# Side-chain changes in a minibinder against an archaeal glutaredoxin

The target was a glutaredoxin from Archaea, with this sequence: MKSPLHQFEGVETDFLVFSKTICGYCVAAKRLLDASHLSYTEVNLDDNNQLRSDLIMTTGHRTVPIIFDMRAGITFIGGFDELKRYL

The starting minibinder was: GPDSPQSDRALLEFMLEDVEREARARGLDSEPYRRRLREAARRVSINEVAMLHLRILREIEAAQ

Predicted structure:
């Protein structure tokens, strides 16, 4: 079975953030990364329900943001609360 | 997690700290900005408060 993350293996930023446009926690996650001087790639899910569904199935995380650390392979973090504890 | 009273309070506290940090970096008084965030948090959704947060950061950047 192919991970939905295969298509993102070439991402060269520190983090990968899956988001939706109206999402206060997504804003906070991006702001936290910016304030920490960590780069990120944002993938908006508003019009990609298949990718959203695949991410939920893979991670068990049903809400946005869905955040990965890309610095040493692909590591699932969680959402804003998990990112805050992680950093 | 998201959409709990505890998570929304933690998010508001992050926003207040972020505004304070950014205002201090520019030598500005953060209290008027933080007051706006607290007042909004009593009246609108956390998503709307987060949009105000970003607007405030732009105001701080543009000040002086």
């Amino acid at each position: 079975m192919k991970s939905p993350l295969h298509q993102f293996e070439g991402v060269e930023t520190d983090f990968l953030v899956f988001s939706k446009t109206i999402c206060g926690y997504c804003v906070a996650a991006k702001r936290l990364l910016d304030a920490s001087h960590l780069s990120y790639t944002e993938v908006n899910l508003d019009d990609n329900n298949q990718l959203r569904s695949d991410l939920i199935m893979t991670t068990g995380h049903r809400t946005v943001p869905i955040i990965f650390d890309m610095r040493a392979g692909i590591t699932f973090i969680g959402g804003f609360d998990e990112l805050k504890r992680y950093l | 997690g998201p959409d709990s009273p505890q998570s929304d309070r933690a998010l508001l506290e992050f926003m207040l700290e972020d505004v304070e940090r950014e205002a201090r970096a520019r030598g500005l008084d953060s209290e008027p900005y933080r007051r706006r965030l607290r007042e909004a948090a009593r009246r609108v959704s956390i998503n709307e408060v987060a949009m105000l947060h970003l607007r405030i950061l732009r105001e701080i950047e543009a000040a002086q």

All structures and outcomes here were predicted computationally, and none has been tested in the lab.

## Design 1: D18E

D18E, in the binder's first helix, made predicted binding far weaker than in the starting design, which was the first incumbent. Like the aspartate, the glutamate lay against target R31 and formed a salt bridge with it. However, binder E22 lost its own bridge to R31, binder R21 no longer sat near that arginine, and binder A50 lost contact with target V27. The extra methylene may have preserved the charge pair at the expense of the geometry around it.

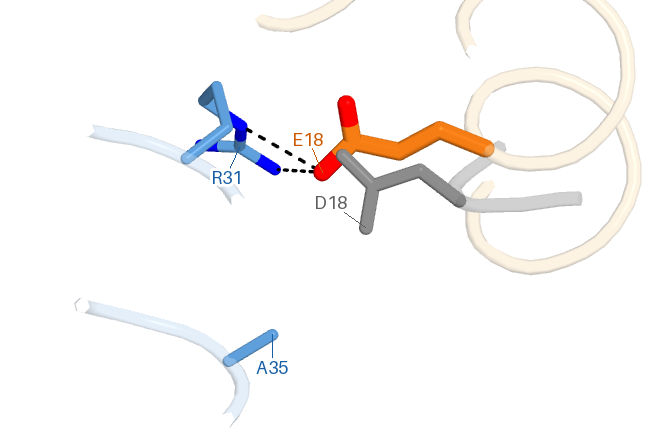
D18E beside target R31 and A35, with the old side chain in gray, the new one in orange and target residues in blue. Here and below, any dashes link polar atoms that lie close in one sampled model; a bond that most other predictions lack is treated as absent in the text.

## Design 2: D3Y+S4F

With D3Y+S4F in the binder's N-terminal loop, the modelled interface deteriorated sharply. Both original residues had only grazed target Y25. Neither aromatic replacement found a lasting contact, and binder P2 came away from Y25. The rings may have displaced the loop, although so small a loss hardly explains the size of the effect.

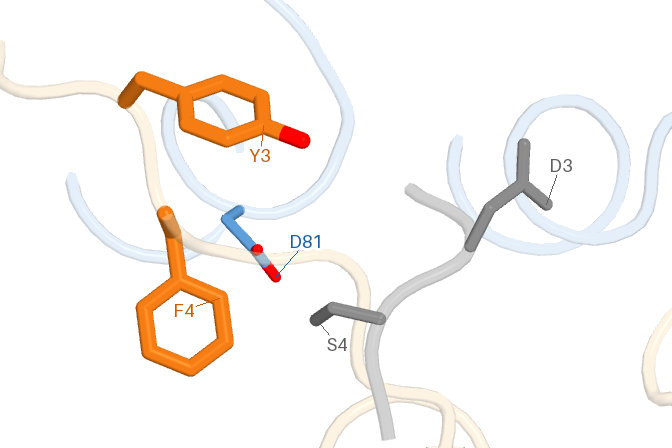
D3Y+S4F with target D81, the old binder superimposed on the new pose.

## Design 3: E22L

Predicted binding was weaker after E22L in helix 1. The glutamate had formed a salt bridge with target R31, whereas the leucine made no consistent contact. Binder H53 also left R31, and binder L11 traded target F80 for G24. The cost could have come from the missing charge pair, the altered packing or both.

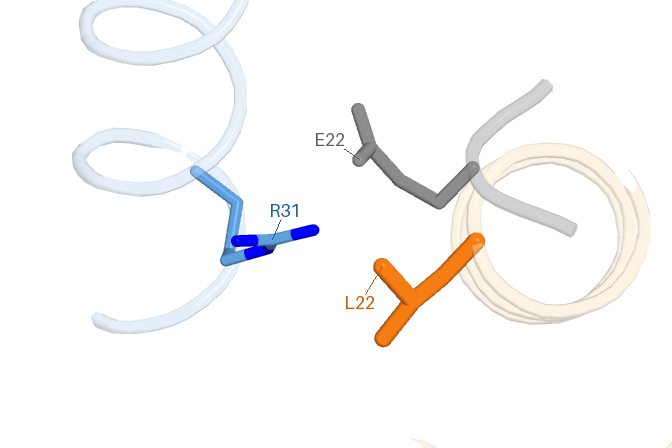
E22L shown with target R31.

## Design 4: M15F

M15F improved the modelled interface and gave a new incumbent. The methionine, in helix 1, had no steady partner on the target, but the phenylalanine rested against target V27 and A28. Binder L11 also reached target G24, while binder S7 lost its packing against target Y25 and binder D8 its hydrogen bonds to that residue. Covering a small hydrophobic patch with a rigid ring apparently outweighed those losses.

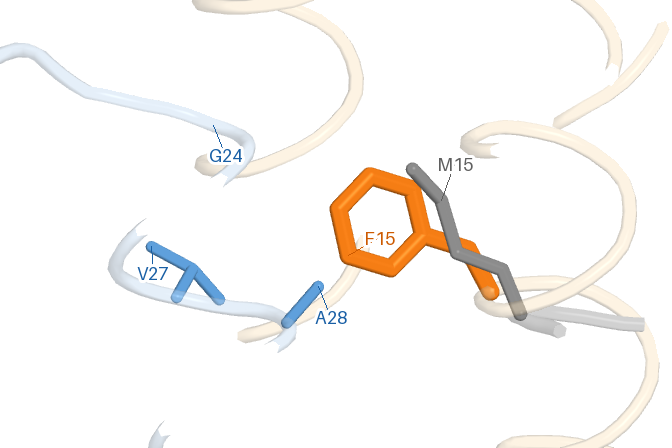
M15F with target G24, V27 and A28.

## Design 5: F14Y

Next door, F14Y weakened predicted binding. The tyrosine kept the phenylalanine's contacts with target A28, R31, L32 and F80, and added a hydrogen bond to the backbone of L32. The contacts alone therefore did not explain the result. One possibility is that taking a hydroxyl out of water and into this largely nonpolar site cost more than the new bond repaid.

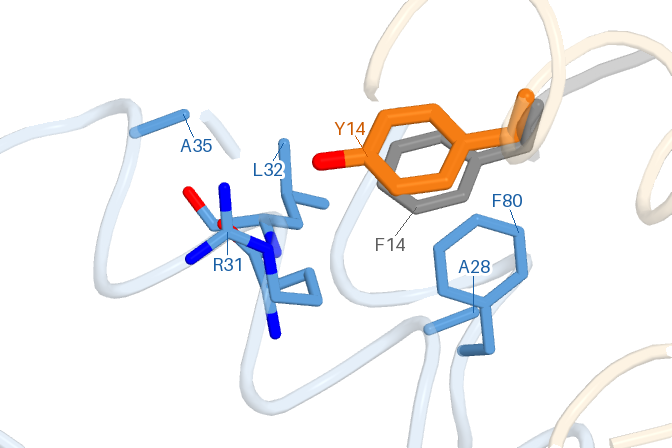
F14Y among target A28, R31, L32, A35 and F80.

## Design 6: F15M+V44I

The modelled interface deteriorated with F15M+V44I. Restoring methionine removed the ring's contacts with target V27 and A28, and the earlier contacts of binder S7 and D8 with target Y25 returned. Binder position 44, in a loop, held no stable contact as either residue. This looked like design 4 in reverse, although V44I was never tested alone.

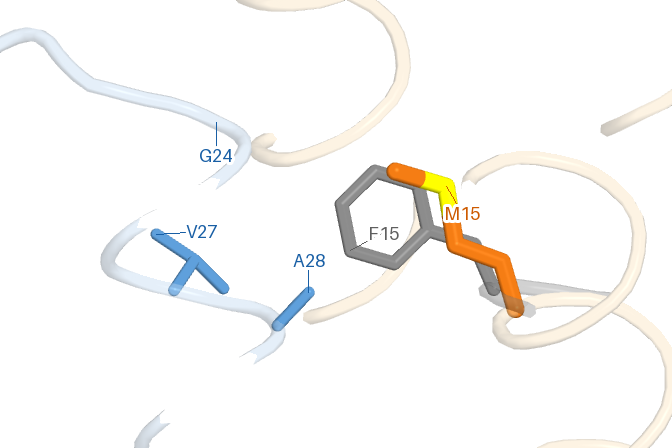
F15M with target G24, V27 and A28.

## Design 7: D18I

D18I left predicted binding much weaker. The aspartate had paired with target R31, and with isoleucine the binder could no longer be placed reliably on the target. Since glutamate had also fared badly, this position probably needed both the negative charge and the short reach of aspartate.

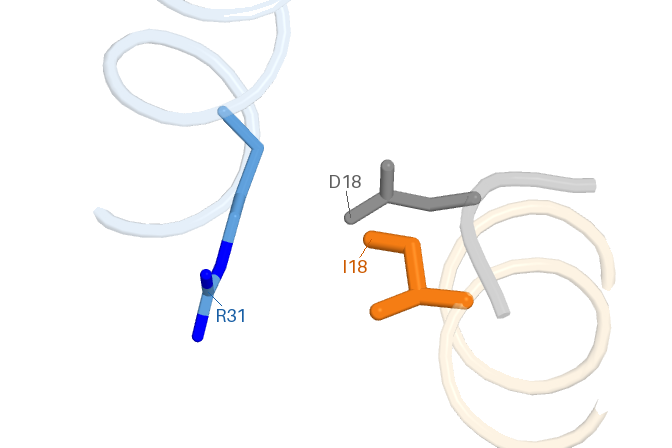
D18I shown with target R31.

## Design 8: Q6R

Q6R left the modelled interface essentially unchanged, and the incumbent stayed. Neither glutamine nor arginine at this early position in helix 1 engaged the target, so the added charge presumably had nothing to act on.

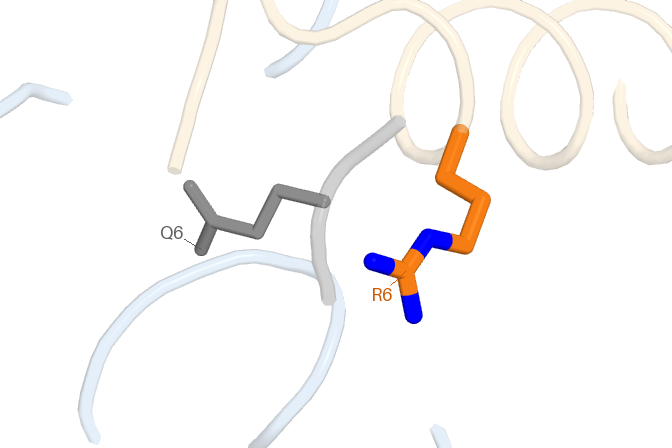
Q6R with the old binder superimposed on the new pose and no target residue near enough to draw.

## Design 9: Q6A+F14V

Combining Q6A+F14V gave weaker predicted binding. Binder position 6 again stayed clear of the target. The valine at 14 still touched target A28 and F80 but fell short of R31 and L32. Contacts near the binder's N-terminus rearranged, including a new hydrogen bond from S7 to target D81. Loss of the ring's broad coverage was the likelier cause, though the two changes were not separated.

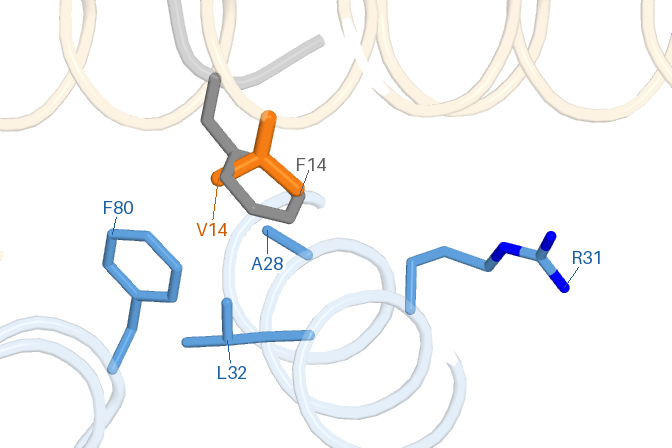
F14V with target A28, R31, L32 and F80.

## Design 10: S7R

Predicted binding became stronger with S7R, which joined M15F in the incumbent. The serine, in helix 1, had made a backbone hydrogen bond with target Y25. The arginine instead lay against Y25 and formed a salt bridge with target D81, while binder H53 lost contact with target R31. Arginine plausibly suited this spot because its long side chain could cover an aromatic ring and still bring a positive charge to the nearby acid.

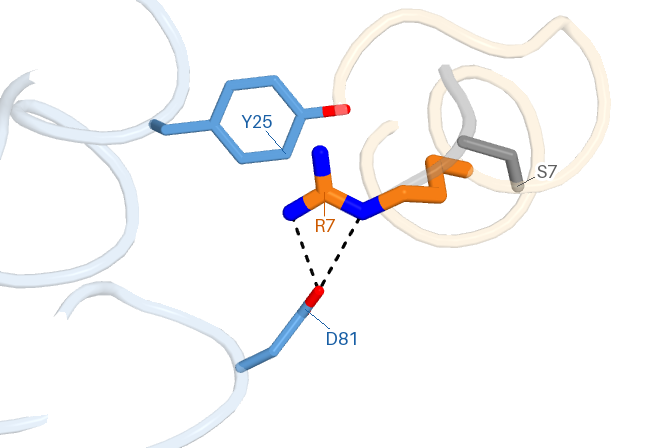
S7R beside target Y25 and D81.

## Design 11: F14M+F15H

F14M+F15H caused a large deterioration in the modelled interface. Between them, the two phenylalanines had covered target V27, A28, R31, L32 and F80, and without them no trustworthy bound arrangement emerged. A flexible methionine and a more polar histidine probably made a poor substitute for that hydrophobic surface, but the share of each was unknown.

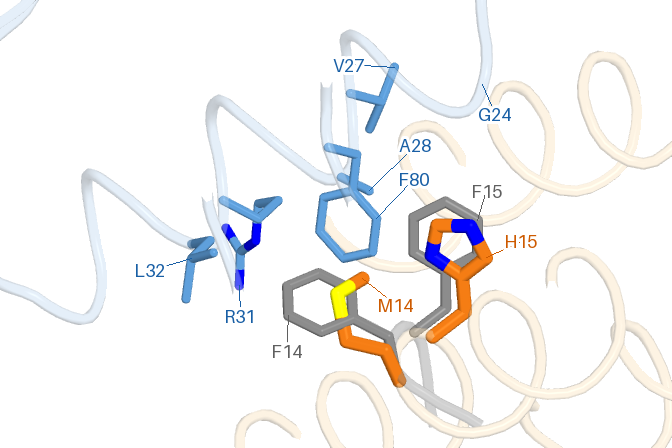
F14M+F15H with target G24, V27, A28, R31, L32 and F80.

## Design 12: F14Y+F15L

At the same pair of positions, F14Y+F15L made predicted binding weaker. The tyrosine again hydrogen-bonded to the backbone of target L32, but this time lost contact with R31. The leucine did not hold on to target V27 and A28, and binder L11 slipped off target F80. Like methionine, leucine seemed to show that hydrophobicity at 15 was not enough without the ring's shape, although F14Y had already been harmful by itself.

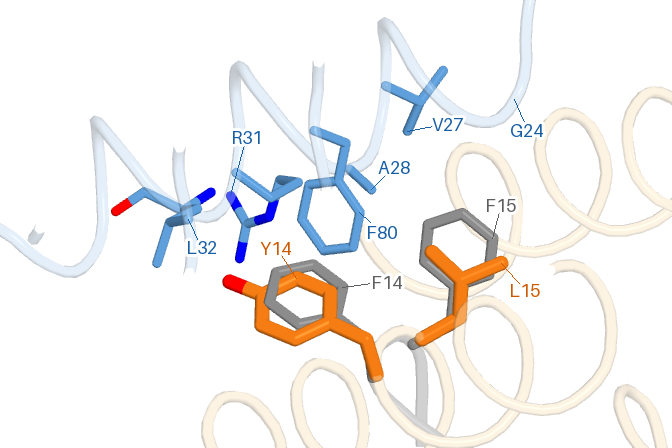
F14Y+F15L with target G24, V27, A28, R31, L32 and F80.

## Design 13: L11Q

Predicted binding was far weaker with L11Q. In the incumbent, this helix 1 leucine sat against target G24, Y25 and F80. With glutamine, the binder's placement became uncertain. An amide of similar size would need hydrogen-bond partners once buried, and this mostly nonpolar patch probably offered too few.

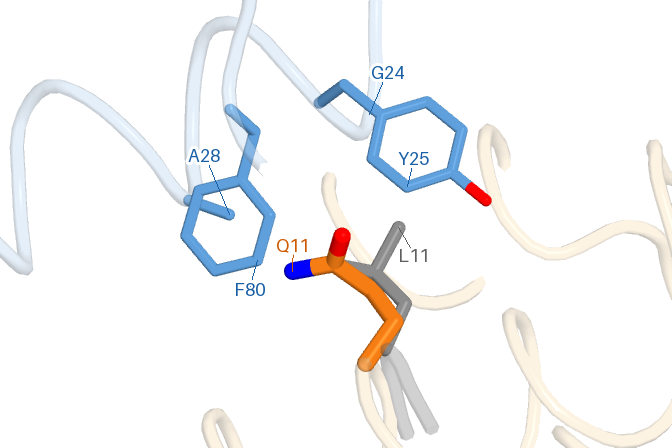
L11Q with target G24, Y25, A28 and F80.

## Design 14: R7N

R7N made little difference to predicted binding, and the incumbent kept its arginine. The asparagine gave up the packing against target Y25 and the salt bridge to target D81, leaving a backbone hydrogen bond with Y25. The bridge thus appeared dispensable. Why asparagine matched arginine when serine, with the same kind of backbone bond, did not was unclear from the contacts.

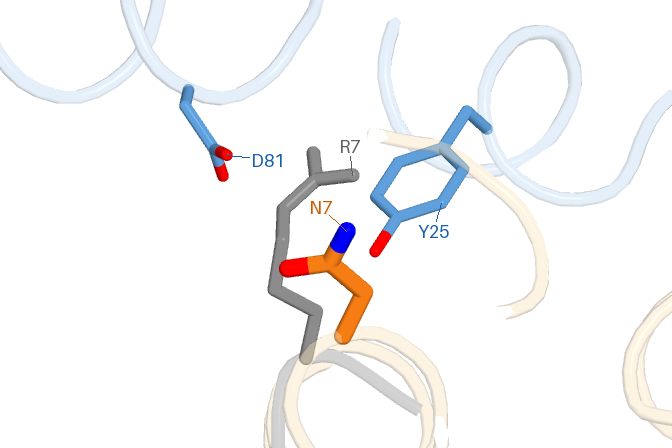
R7N beside target Y25 and D81.

## Design 15: R7M+D18E

The modelled interface deteriorated greatly under R7M+D18E. The methionine touched target Y25 and D81 and made a backbone hydrogen bond with Y25, but could not form a salt bridge. As in design 1, binder E18 paired with target R31 while binder E22 lost its bridge, and here binder F15 also left target V27. D18E was the main suspect given its effect alone, but a contribution from R7M could not be excluded.

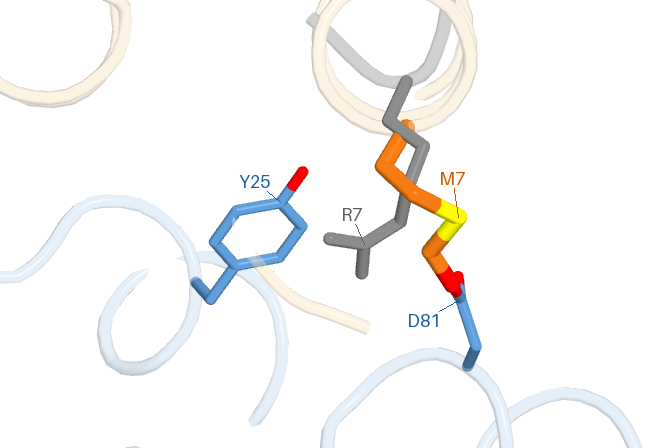
R7M beside target Y25 and D81.

## Design 16: M51W

In the binder's third helix, M51W led to weaker predicted binding. The methionine had brushed target T21 and V27, and the tryptophan only brushed T21, while binder H53 regained target R31. The added bulk bought no packing of its own and may have fitted awkwardly at the rim, though these small shifts gave no clear explanation.

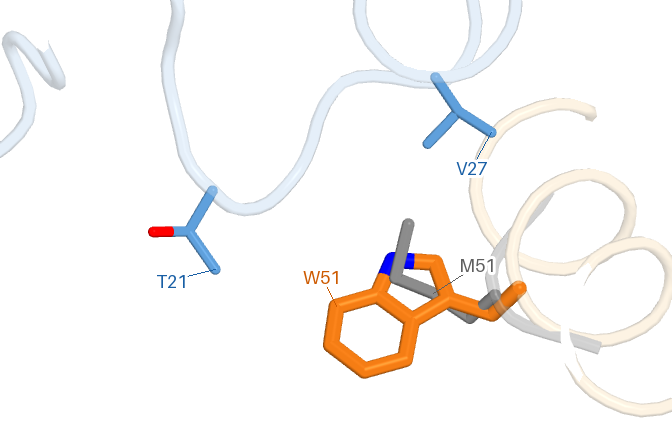
M51W with target T21 and V27.

## Design 17: D3E+R7S

After D3E+R7S, the modelled interface deteriorated. Binder position 3 lost its light touch on target Y25. Serine at 7 returned to a backbone hydrogen bond with Y25, in place of the arginine's packing and its bridge to target D81. Undoing the gain of design 10 could account for this, with the role of D3E unresolved.

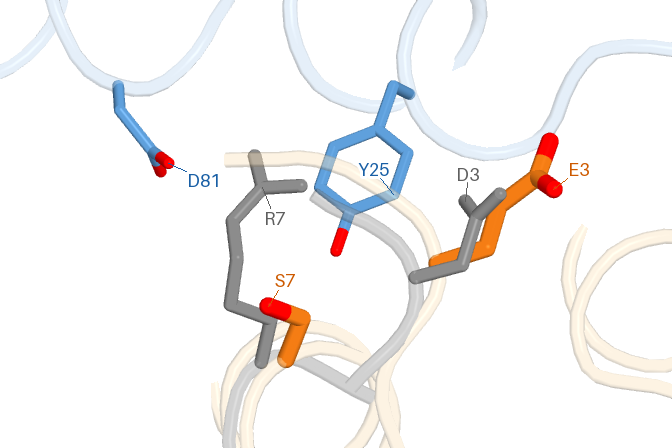
D3E+R7S with target Y25 and D81.

## Design 18: A50D

A50D, in helix 3, weakened predicted binding severely. The alanine had fitted against target G24 and V27, and the aspartate variant had no dependable docking position. Glycine lets a neighbouring helix come very close, so there was probably neither room for a carboxylate nor enough water to solvate it.

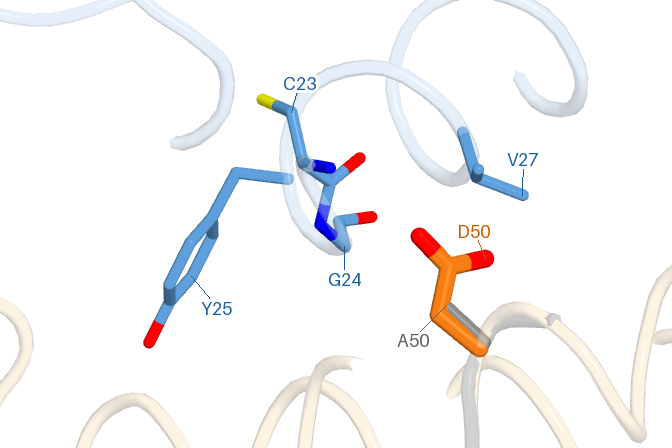
A50D with target C23, G24, Y25 and V27, the variant superimposed on the earlier design's pose.

## Design 19: L11V+E22V

With L11V+E22V the modelled interface improved, and both changes entered the incumbent. Valine at 11 kept target Y25 and F80 and exchanged G24 for A28. Binder D8 gained a backbone hydrogen bond with Y25, and binder I46 came to rest against the same tyrosine. Valine at 22 only skimmed target R31, so that salt bridge was evidently not essential. The shorter side chain at 11 may have let both helices settle around Y25, but neither change was tried alone.

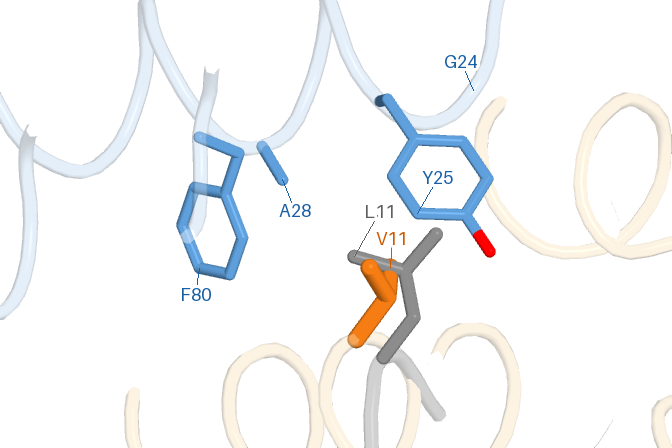
L11V with target G24, Y25, A28 and F80.

## What this target wants from a binder

The best design overall carried S7R+L11V+M15F+E22V. Its interface was modelled with confidence, and its predicted binding was far stronger than that of the start. Its sequence was: GPDSPQRDRAVLEFFLEDVERVARARGLDSEPYRRRLREAARRVSINEVAMLHLRILREIEAAQ

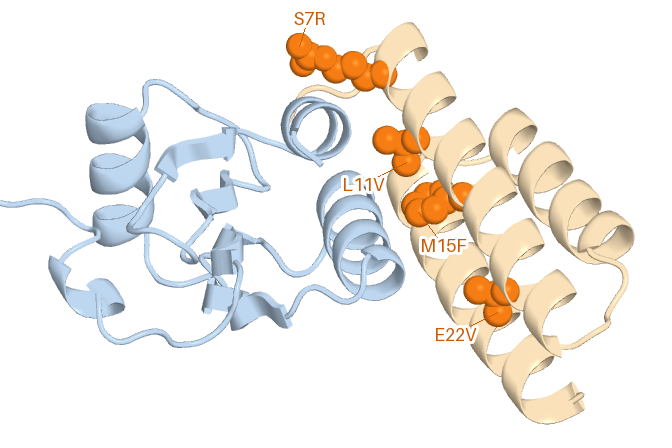
The final complex, with the target in pale blue, the binder in pale orange and the side chains that differ from the start as orange spheres.

The predictions favored a hydrophobic face on binder helix 1, covering target Y25, V27, A28, L32 and F80. That meant an aliphatic residue at binder position 11 (valine in the best design) and phenylalanine at both 14 and 15. Beside this patch, they favored aspartate at binder position 18 for target R31. At binder position 7, arginine reached target Y25 and D81, though asparagine did about as well. Position 22 could do without its charge, at least as valine alongside V11.

On helix 3, the predictions favored keeping the small A50 against target G24 and V27. Binder I46 met target Y25, N47 met target I22, C23 and the G24 backbone, and L54 and L57 met target V27 and R31 respectively, but those four positions were never varied.

The predictions argued against glutamine at binder position 11, tyrosine or smaller side chains in place of the phenylalanines tested that way, a longer or uncharged residue at 18, and aspartate at 50. Large aromatics in the N-terminal loop or at 51 also fared poorly. An added hydrogen bond or a retained salt bridge was no guarantee of stronger predicted binding, which seemed to depend more on how well the whole side chain fitted its site.